Biochemist: The target is a cytochrome P460 domain-containing protein from Sandaracinus amylolyticus: MRRSSLLLAALVLVGCPGPEPAAPVFPADYASTFVEVRDCRRSPEHELAFIRVLASPDAAGVYTSRTGTFPVGAVILKEEHASEGCDDPIGWTAMRREDGDAWRWQDVAPDRVVIEDGAIARCAACHARCVAPDQGFEQTCAEP

The starting binder is a nanobody, numbered sequentially along its chain: EVQLVESGGGLVQAGGSLRLSCVASGITISDEYLAWYRQPPGNERDWVATIYKDKTKYADSVKGRFTVSRDNAKNTLYLQMNSLEPEDTATYYCWDRYAHIWGQGTLVTVSS

Structure prediction before any mutation:
Amino acid sequence: MRRSSLLLAALVLVGCPGPEPAAPVFPADYASTFVEVRDCRRSPEHELAFIRVLASPDAAGVYTSRTGTFPVGAVILKEEHASEGCDDPIGWTAMRREDGDAWRWQDVAPDRVVIEDGAIARCAACHARCVAPDQGFEQTCAEP
Amino acid sequence: EVQLVESGGGLVQAGGSLRLSCVASGITISDEYLAWYRQPPGNERDWVATIYKDKTKYADSVKGRFTVSRDNAKNTLYLQMNSLEPEDTATYYCWDRYAHIWGQGTLVTVSS
Repeated sequence: MRRSSLLLAALVLVGCPGPEPAAPVFPADYASTFVEVRDCRRSPEHELAFIRVLASPDAAGVYTSRTGTFPVGAVILKEEHASEGCDDPIGWTAMRREDGDAWRWQDVAPDRVVIEDGAIARCAACHARCVAPDQGFEQTCAEP
Repeated sequence: EVQLVESGGGLVQAGGSLRLSCVASGITISDEYLAWYRQPPGNERDWVATIYKDKTKYADSVKGRFTVSRDNAKNTLYLQMNSLEPEDTATYYCWDRYAHIWGQGTLVTVSS
């Protein structure tokens, strides 16, 4: 029995796929396909990073005019940098517009690994105050 | 509960060296996004160095003098500081981006 050829064809264990990490909500070529809507400035609220803001093409006009509504699928991307040149990202934070006037938030490492994704309470809590007319627009806090 | 605890600060003469340690508990740091920041007296907290996986980056003011590293077996982040200058005087903090936590800081004083 121990040496029996019940060797089963070594079951090639096709394991169930493990949970996939979330993918970034912004494309790898965003630098050429997104629109810069705010130049590089220091942000005390984002761990003192220097922040450049970009928007997907369908969001850029809404962002810069501070009027209208962001369409579903619109992306606002904060490119985070250690230095004021904004020439070597240390990561990103992103907002994607979802159905029902909701946002999907992401925190993304410089190799595009998504660290956090979804309804991130700390992001939502800080951004909730950024509403027109006096304190931002549609939860986007940084002025163009 | 996740904690970061810095140590190794102290008084050193200009030109000297120090190594700071940041011991993590409640998390495994092996693939974490970790950084050192510093806050000079009366100033804002400034970025010093970052380590993520096998990649390191440095502020221009410390490049070539400071080295960030980690020891996964000890769950500890290090900052080796060489050729210290009085302008390096600050409280040094470690930060874990994934965990969104800071350590309490360790004071480095560089005398001329």

How does it sit?

Structural biologist: All structures and outcomes here are computed, not measured. In the binder's CDR3 loop, Arg97 forms salt bridges with target Glu80 and Asp107. CDR1 and CDR2 meet the target around Asp88 to Ile90 and Ala109 to Asp111, while the framework touches its Arg42, Glu47, Leu48 and Ala82.

Biochemist: Binder Lys57, in CDR2, forms a salt bridge with target Asp88 and a hydrogen bond to the Pro89 backbone. What does Lys57Tyr do?

Structural biologist: Computed binding holds about level, so lysine stays. The tyrosine rests against target Ile90 and Pro110, perhaps making up in packing what it loses in polar contacts.

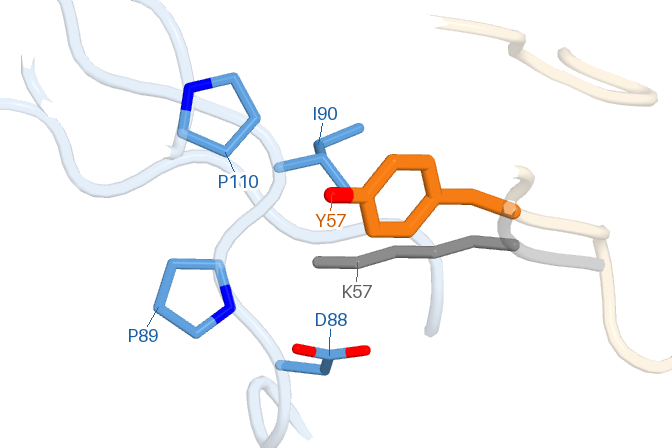
Lys57Tyr is shown with the old side chain gray, the new one orange, and target Asp88, Pro89, Ile90 and Pro110 blue. These views use one predicted model apiece and draw its polar contacts as dashes; the discussion ignores those that don't recur across predictions.

Biochemist: In CDR1, Tyr33 touches target Pro110 and hydrogen-bonds to the Ile90 backbone. What about Tyr33Val?

Structural biologist: Computed binding goes up, making this the best design so far. Valine keeps the Pro110 contact, while binder Trp95, Arg97 and His100 gain contacts with target Ile90, Gly91 and Asp107, respectively. The smaller side chain may let CDR3 settle closer.

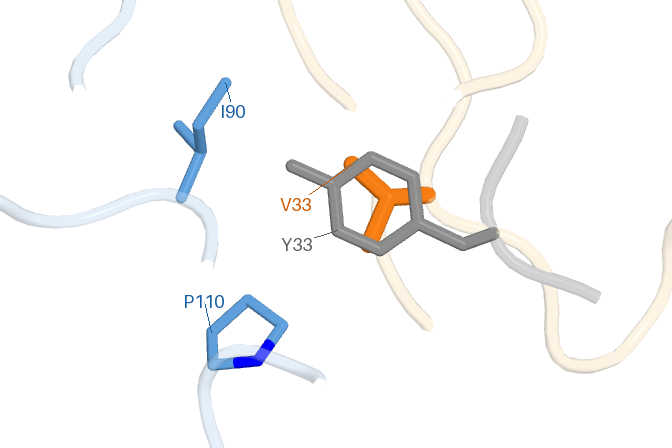
Tyr33Val is shown beside target Ile90 and Pro110.

Biochemist: With Val33 carried forward, binder Lys57 lies against target Asp88 and pairs with its charge. And Lys57His?

Structural biologist: It takes computed binding down. Histidine hydrogen-bonds to Asp88 but is mostly uncharged, so it probably makes a weaker partner, even though binder Lys55 picks up the salt bridge.

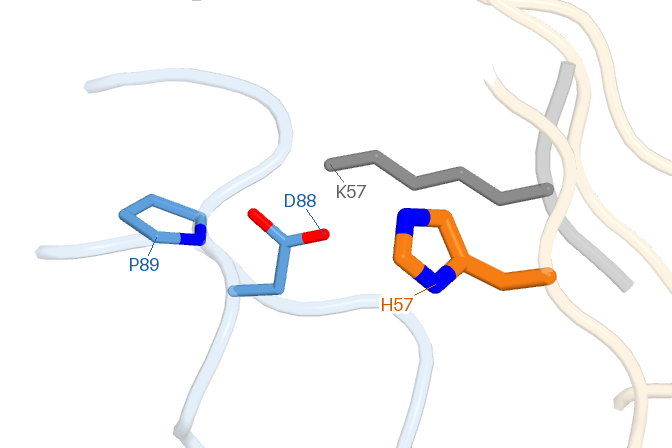
Lys57His appears with target Asp88 and Pro89.

Biochemist: Tyr98 in CDR3 leans on target Ile115 and Glu116. How does Tyr98Gln fare?

Structural biologist: Computed binding goes up, and Gln98 joins Val33 in the best design so far. Glutamine touches only Ile115, so the contacts don't explain the gain. A flexible polar side chain may simply suit this spot.

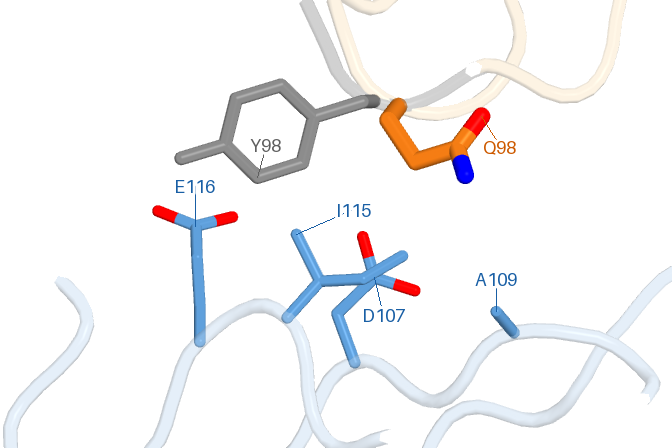
Tyr98Gln is drawn with target Asp107, Ala109, Ile115 and Glu116.

Biochemist: Binder Lys57 still pairs with target Asp88. What does Lys57Tyr do in this background?

Structural biologist: Here computed binding goes down. Tyrosine again trades the salt bridge for target Ile90 and Pro110, but binder Trp95 and Val33 lose their respective contacts with those residues. The ring may be competing for surface already covered.

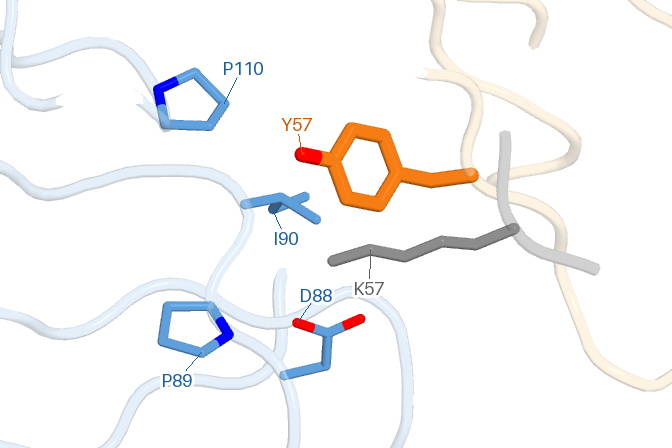
Lys57Tyr appears among target Asp88, Pro89, Ile90 and Pro110.

Biochemist: Besides bridging to target Glu80 and Asp107, binder Arg97 touches the target's Ile90 and Gly91 and hydrogen-bonds to its Trp92 backbone. What happens with Arg97Tyr?

Structural biologist: Computed binding goes down sharply, and the binder can't be placed reliably. A neutral ring presumably cannot replace a positive group that serves both carboxylates and the backbone at once.

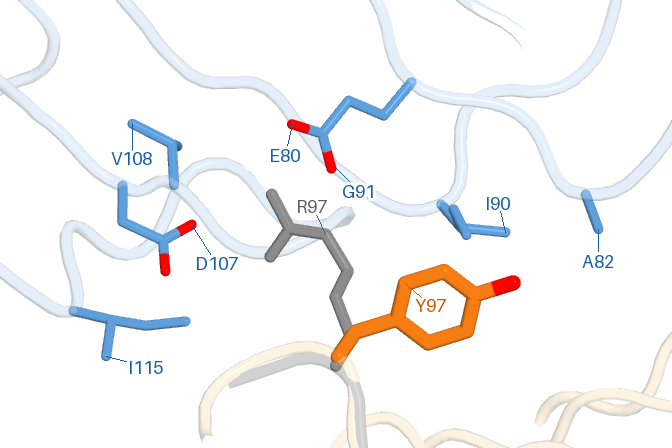
Arg97Tyr is laid onto the earlier design's pose, near target Glu80, Ile90, Gly91 and Asp107.

Biochemist: Consider Glu32Arg + Val33Phe + Lys57Glu + Gln98Tyr. Glu32, in CDR1, has no steady partner, while the others touch target Pro110, Asp88 and Ile115, respectively.

Structural biologist: For this candidate, computed binding goes down and the pose shifts. Binder Phe33 meets target Ala82 and Ile90, and binder Tyr98 reaches the target's Ile90 backbone, Ala109, Pro110 and Ile115. Arg32 stays free, and Glu57 only grazes the target. An acid in place of Asp88's partner may be unfavorable, but no single substitution can be blamed.

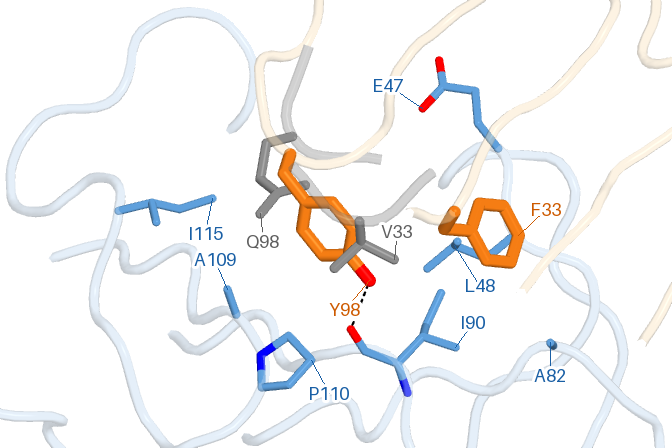
Gln98Tyr + Val33Phe are shown with target Ala82, Ile90, Ala109, Pro110 and Ile115.

Biochemist: Tyr52 in CDR2 lies along target Ala109, Pro110 and Asp111, hydrogen-bonding to the aspartate. What about Tyr52Arg?

Structural biologist: Computed binding goes down a long way. Arginine makes a salt bridge with target Asp111 and touches Val113 and Ile115, but the binder shifts, and its Val33 leaves target Pro110. The charge pair apparently cannot replace the ring's fit against this loop.

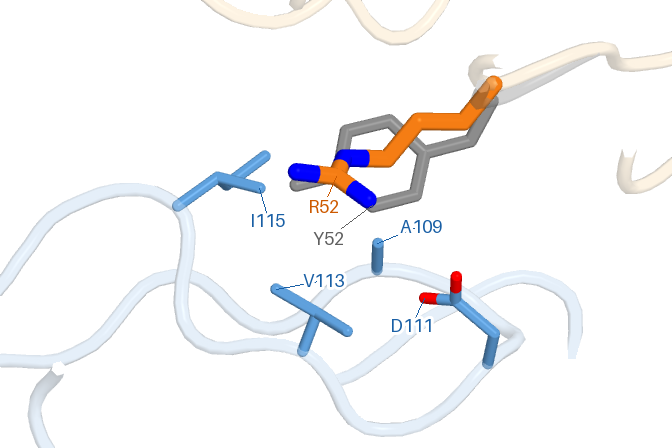
Tyr52Arg is shown with the old binder laid onto the new pose, near target Ala109, Asp111, Val113 and Ile115.

Biochemist: And Tyr52Gly, at that same contact with the target's Pro110 loop?

Structural biologist: That sends computed binding steeply down, with no dependable pose. Glycine offers no side chain and adds flexibility, which again suggests the ring helps seat the binder.

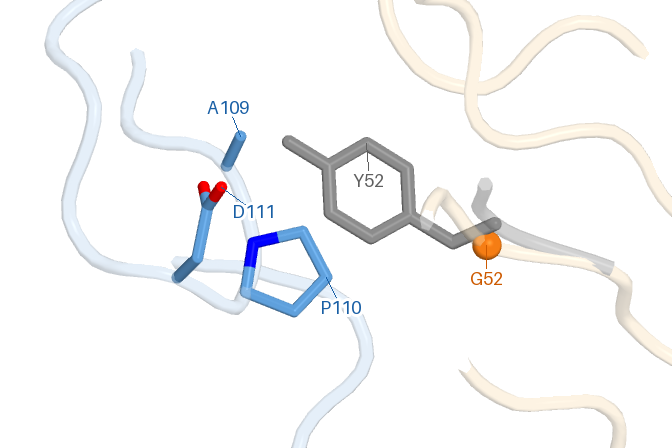
Tyr52Gly is laid onto the earlier design's pose, beside target Ala109, Pro110 and Asp111.

Biochemist: Binder Gln98 touches target Ile115. What does Gln98Phe give?

Structural biologist: Computed binding goes down, although phenylalanine spreads over target Asp107, Val108, Ala109 and Ile115. Covering an acidic residue with a nonpolar ring may cost more than the packing returns.

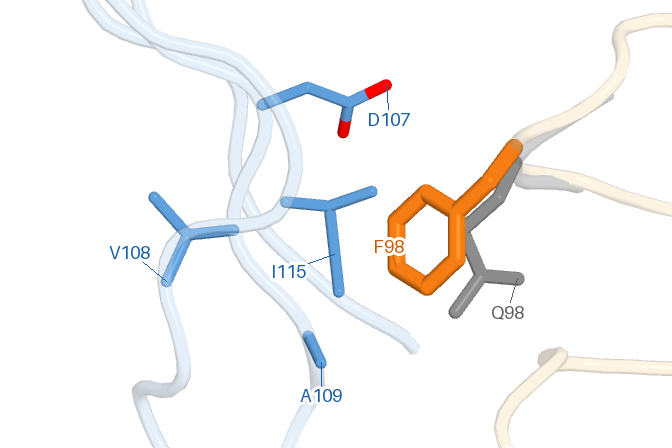
Gln98Phe appears with target Asp107, Val108, Ala109 and Ile115.

Biochemist: His100 in CDR3 hydrogen-bonds to target Glu47, Asp107 and Arg122. How about His100Tyr?

Structural biologist: Down goes computed binding. Tyrosine rests on Glu47 but makes none of those bonds. Binder Trp102 gains a hydrogen bond to target Glu47, seemingly too little to replace the network.

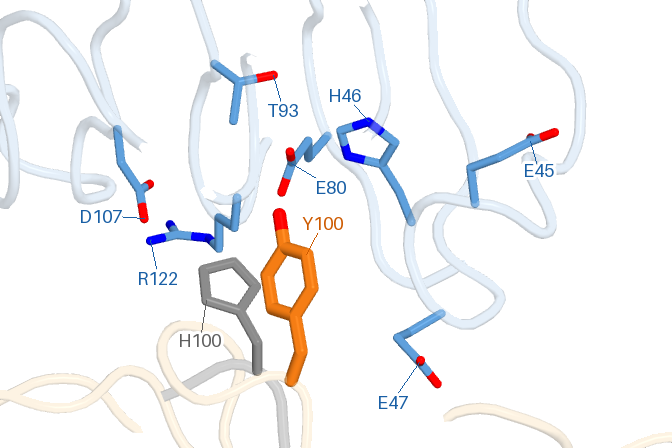
His100Tyr is drawn with target residues including Glu47, Asp107 and Arg122.

Biochemist: Take Val33Lys + Lys57Tyr + Gln98Tyr + His100Asn. The old residues contact target Pro110, Asp88, Ile115 and the Glu47, Asp107 and Arg122 cluster, respectively.

Structural biologist: Computed binding goes far down, and no trustworthy pose emerges. Disturbing all three binder loops probably removes too much support, though the individual effects can't be separated.

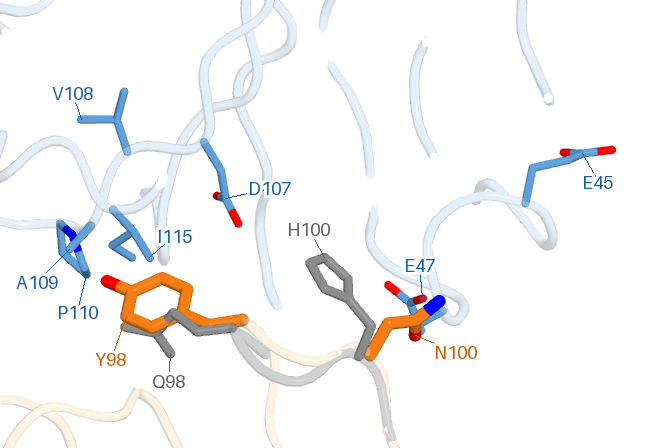
His100Asn + Gln98Tyr are laid onto the earlier design's pose, near target Glu47, Asp107, Ala109 and Ile115.

Biochemist: What if His100Ile replaces the binder histidine bonded to target Glu47, Asp107 and Arg122?

Structural biologist: Then computed binding goes down. Isoleucine keeps only packing against Glu47, and its side chain cannot hydrogen-bond. As with tyrosine, losing the polar network is the likely cost.

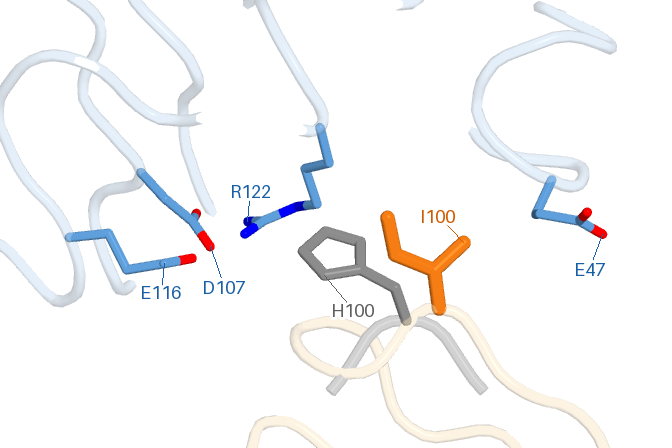
His100Ile appears with target Glu47, Asp107, Glu116 and Arg122.

Biochemist: How does Thr50Asp + Tyr52Met + Trp95Ser + Arg97Phe do? Thr50 in CDR2 brushes target Ala82 and Ile90, and Trp95 in CDR3 sits against target Glu47 and Ile90. Binder Tyr52 covers the target's Pro110 loop, and Arg97 pairs with its Glu80 and Asp107.

Structural biologist: Computed binding goes down heavily, leaving the binder's placement uncertain. Replacing Tyr52 or Arg97 alone is already very costly, so losing both could account for it. That tells us little about positions 50 and 95.

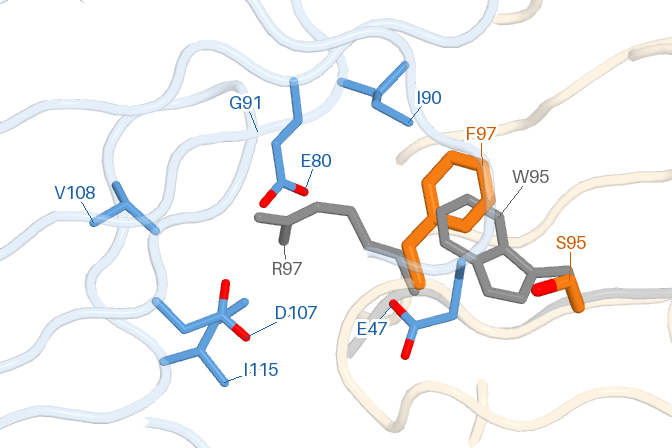
Arg97Phe + Trp95Ser are laid onto the earlier design's pose, near target Glu47, Glu80, Ile90 and Asp107.

Biochemist: Back at binder Gln98, against target Ile115, what does Gln98Met do?

Structural biologist: With methionine, computed binding goes down. It keeps target Ile115 and adds Ala109, yet trails glutamine, as tyrosine and phenylalanine do. Polarity seems to matter more here than added contact.

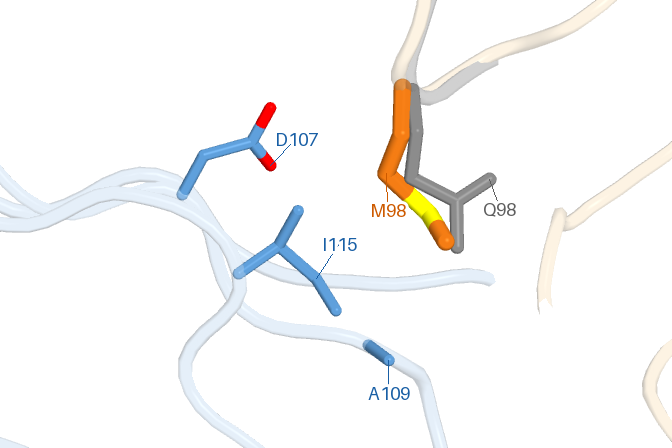
Gln98Met is shown beside target Asp107, Ala109 and Ile115.

Biochemist: And Val33Tyr + Tyr52Glu + Gln98Met + His100Lys? The first two old residues share target Pro110, the glutamine touches Ile115, and the histidine bonds to Glu47, Asp107 and Arg122.

Structural biologist: Computed binding goes down by a wide margin, with no reliable pose to inspect. Binder Glu52 lacks the ring and might repel target Asp111, while Tyr33 and Met98 each fare worse than the residues they replace. Lysine's own effect is unknown.

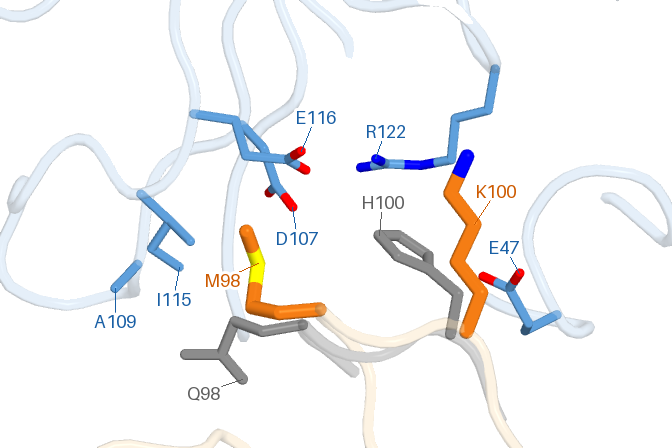
His100Lys + Gln98Met are laid onto the earlier design's pose, near target Glu47, Asp107, Ile115 and Arg122.

Biochemist: What about Glu32His + Lys53Gly + Lys57Tyr + His100Arg? Binder Glu32 has no lasting contact, CDR2's Lys53 and Lys57 pair with target Asp111 and Asp88, respectively, and His100 bonds to target Glu47, Asp107 and Arg122.

Structural biologist: Computed binding goes up, and this candidate becomes the best design so far. Binder Arg100 forms salt bridges with target Glu47 and Asp107, despite lying against the like-charged Arg122. Binder Tyr57 now touches target Ala82 and hydrogen-bonds to Asp88, while the binder's His32 and Gly53 have no steady partners. In the framework, Tyr37 gains target Glu47 and Leu48 as Arg45 lets go of target Arg42 and Leu48. The new salt bridges plausibly help, but the credit belongs to the whole set.

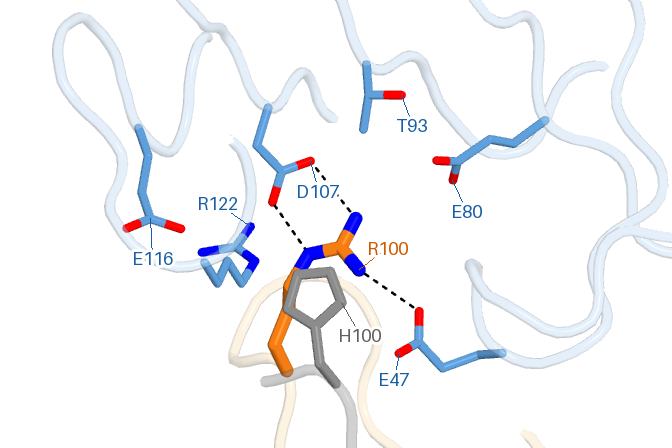
His100Arg is drawn with target residues including Glu47, Glu80, Asp107 and Arg122.

Biochemist: Which design is best overall?

Structural biologist: The one carrying Glu32His + Tyr33Val + Lys53Gly + Lys57Tyr + Tyr98Gln + His100Arg: EVQLVESGGGLVQAGGSLRLSCVASGITISDHVLAWYRQPPGNERDWVATIYGDKTYYADSVKGRFTVSRDNAKNTLYLQMNSLEPEDTATYYCWDRQARIWGQGTLVTVSS

Its computed binding is far above that of the start, though the predicted interface is only moderately confident.

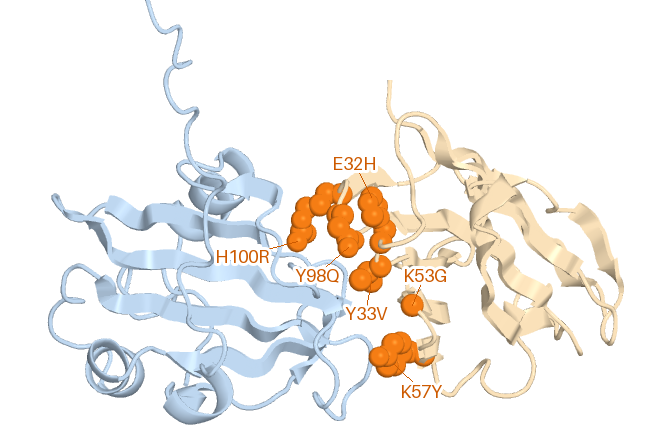
The whole final complex is shown with the target pale blue, the binder pale orange, and side chains that differ from the start as orange spheres.

Biochemist: So what does this target want from a binder?

Structural biologist: The predictions favor two anchors: binder Arg97 paired with target Glu80 and Asp107, and the ring of binder Tyr52 against target Pro110. Around them, they prefer a compact valine at binder position 33 and a polar glutamine at 98. Position 100 does best with a side chain that bonds to both target Glu47 and Asp107, either histidine or, in the final combination, arginine. Position 57 favors engaging target Asp88 through lysine, or through tyrosine within that same combination.

They argue against replacing either anchor, putting aromatic or greasy side chains at binder position 98, or trading the polar bonds at 100 for packing alone.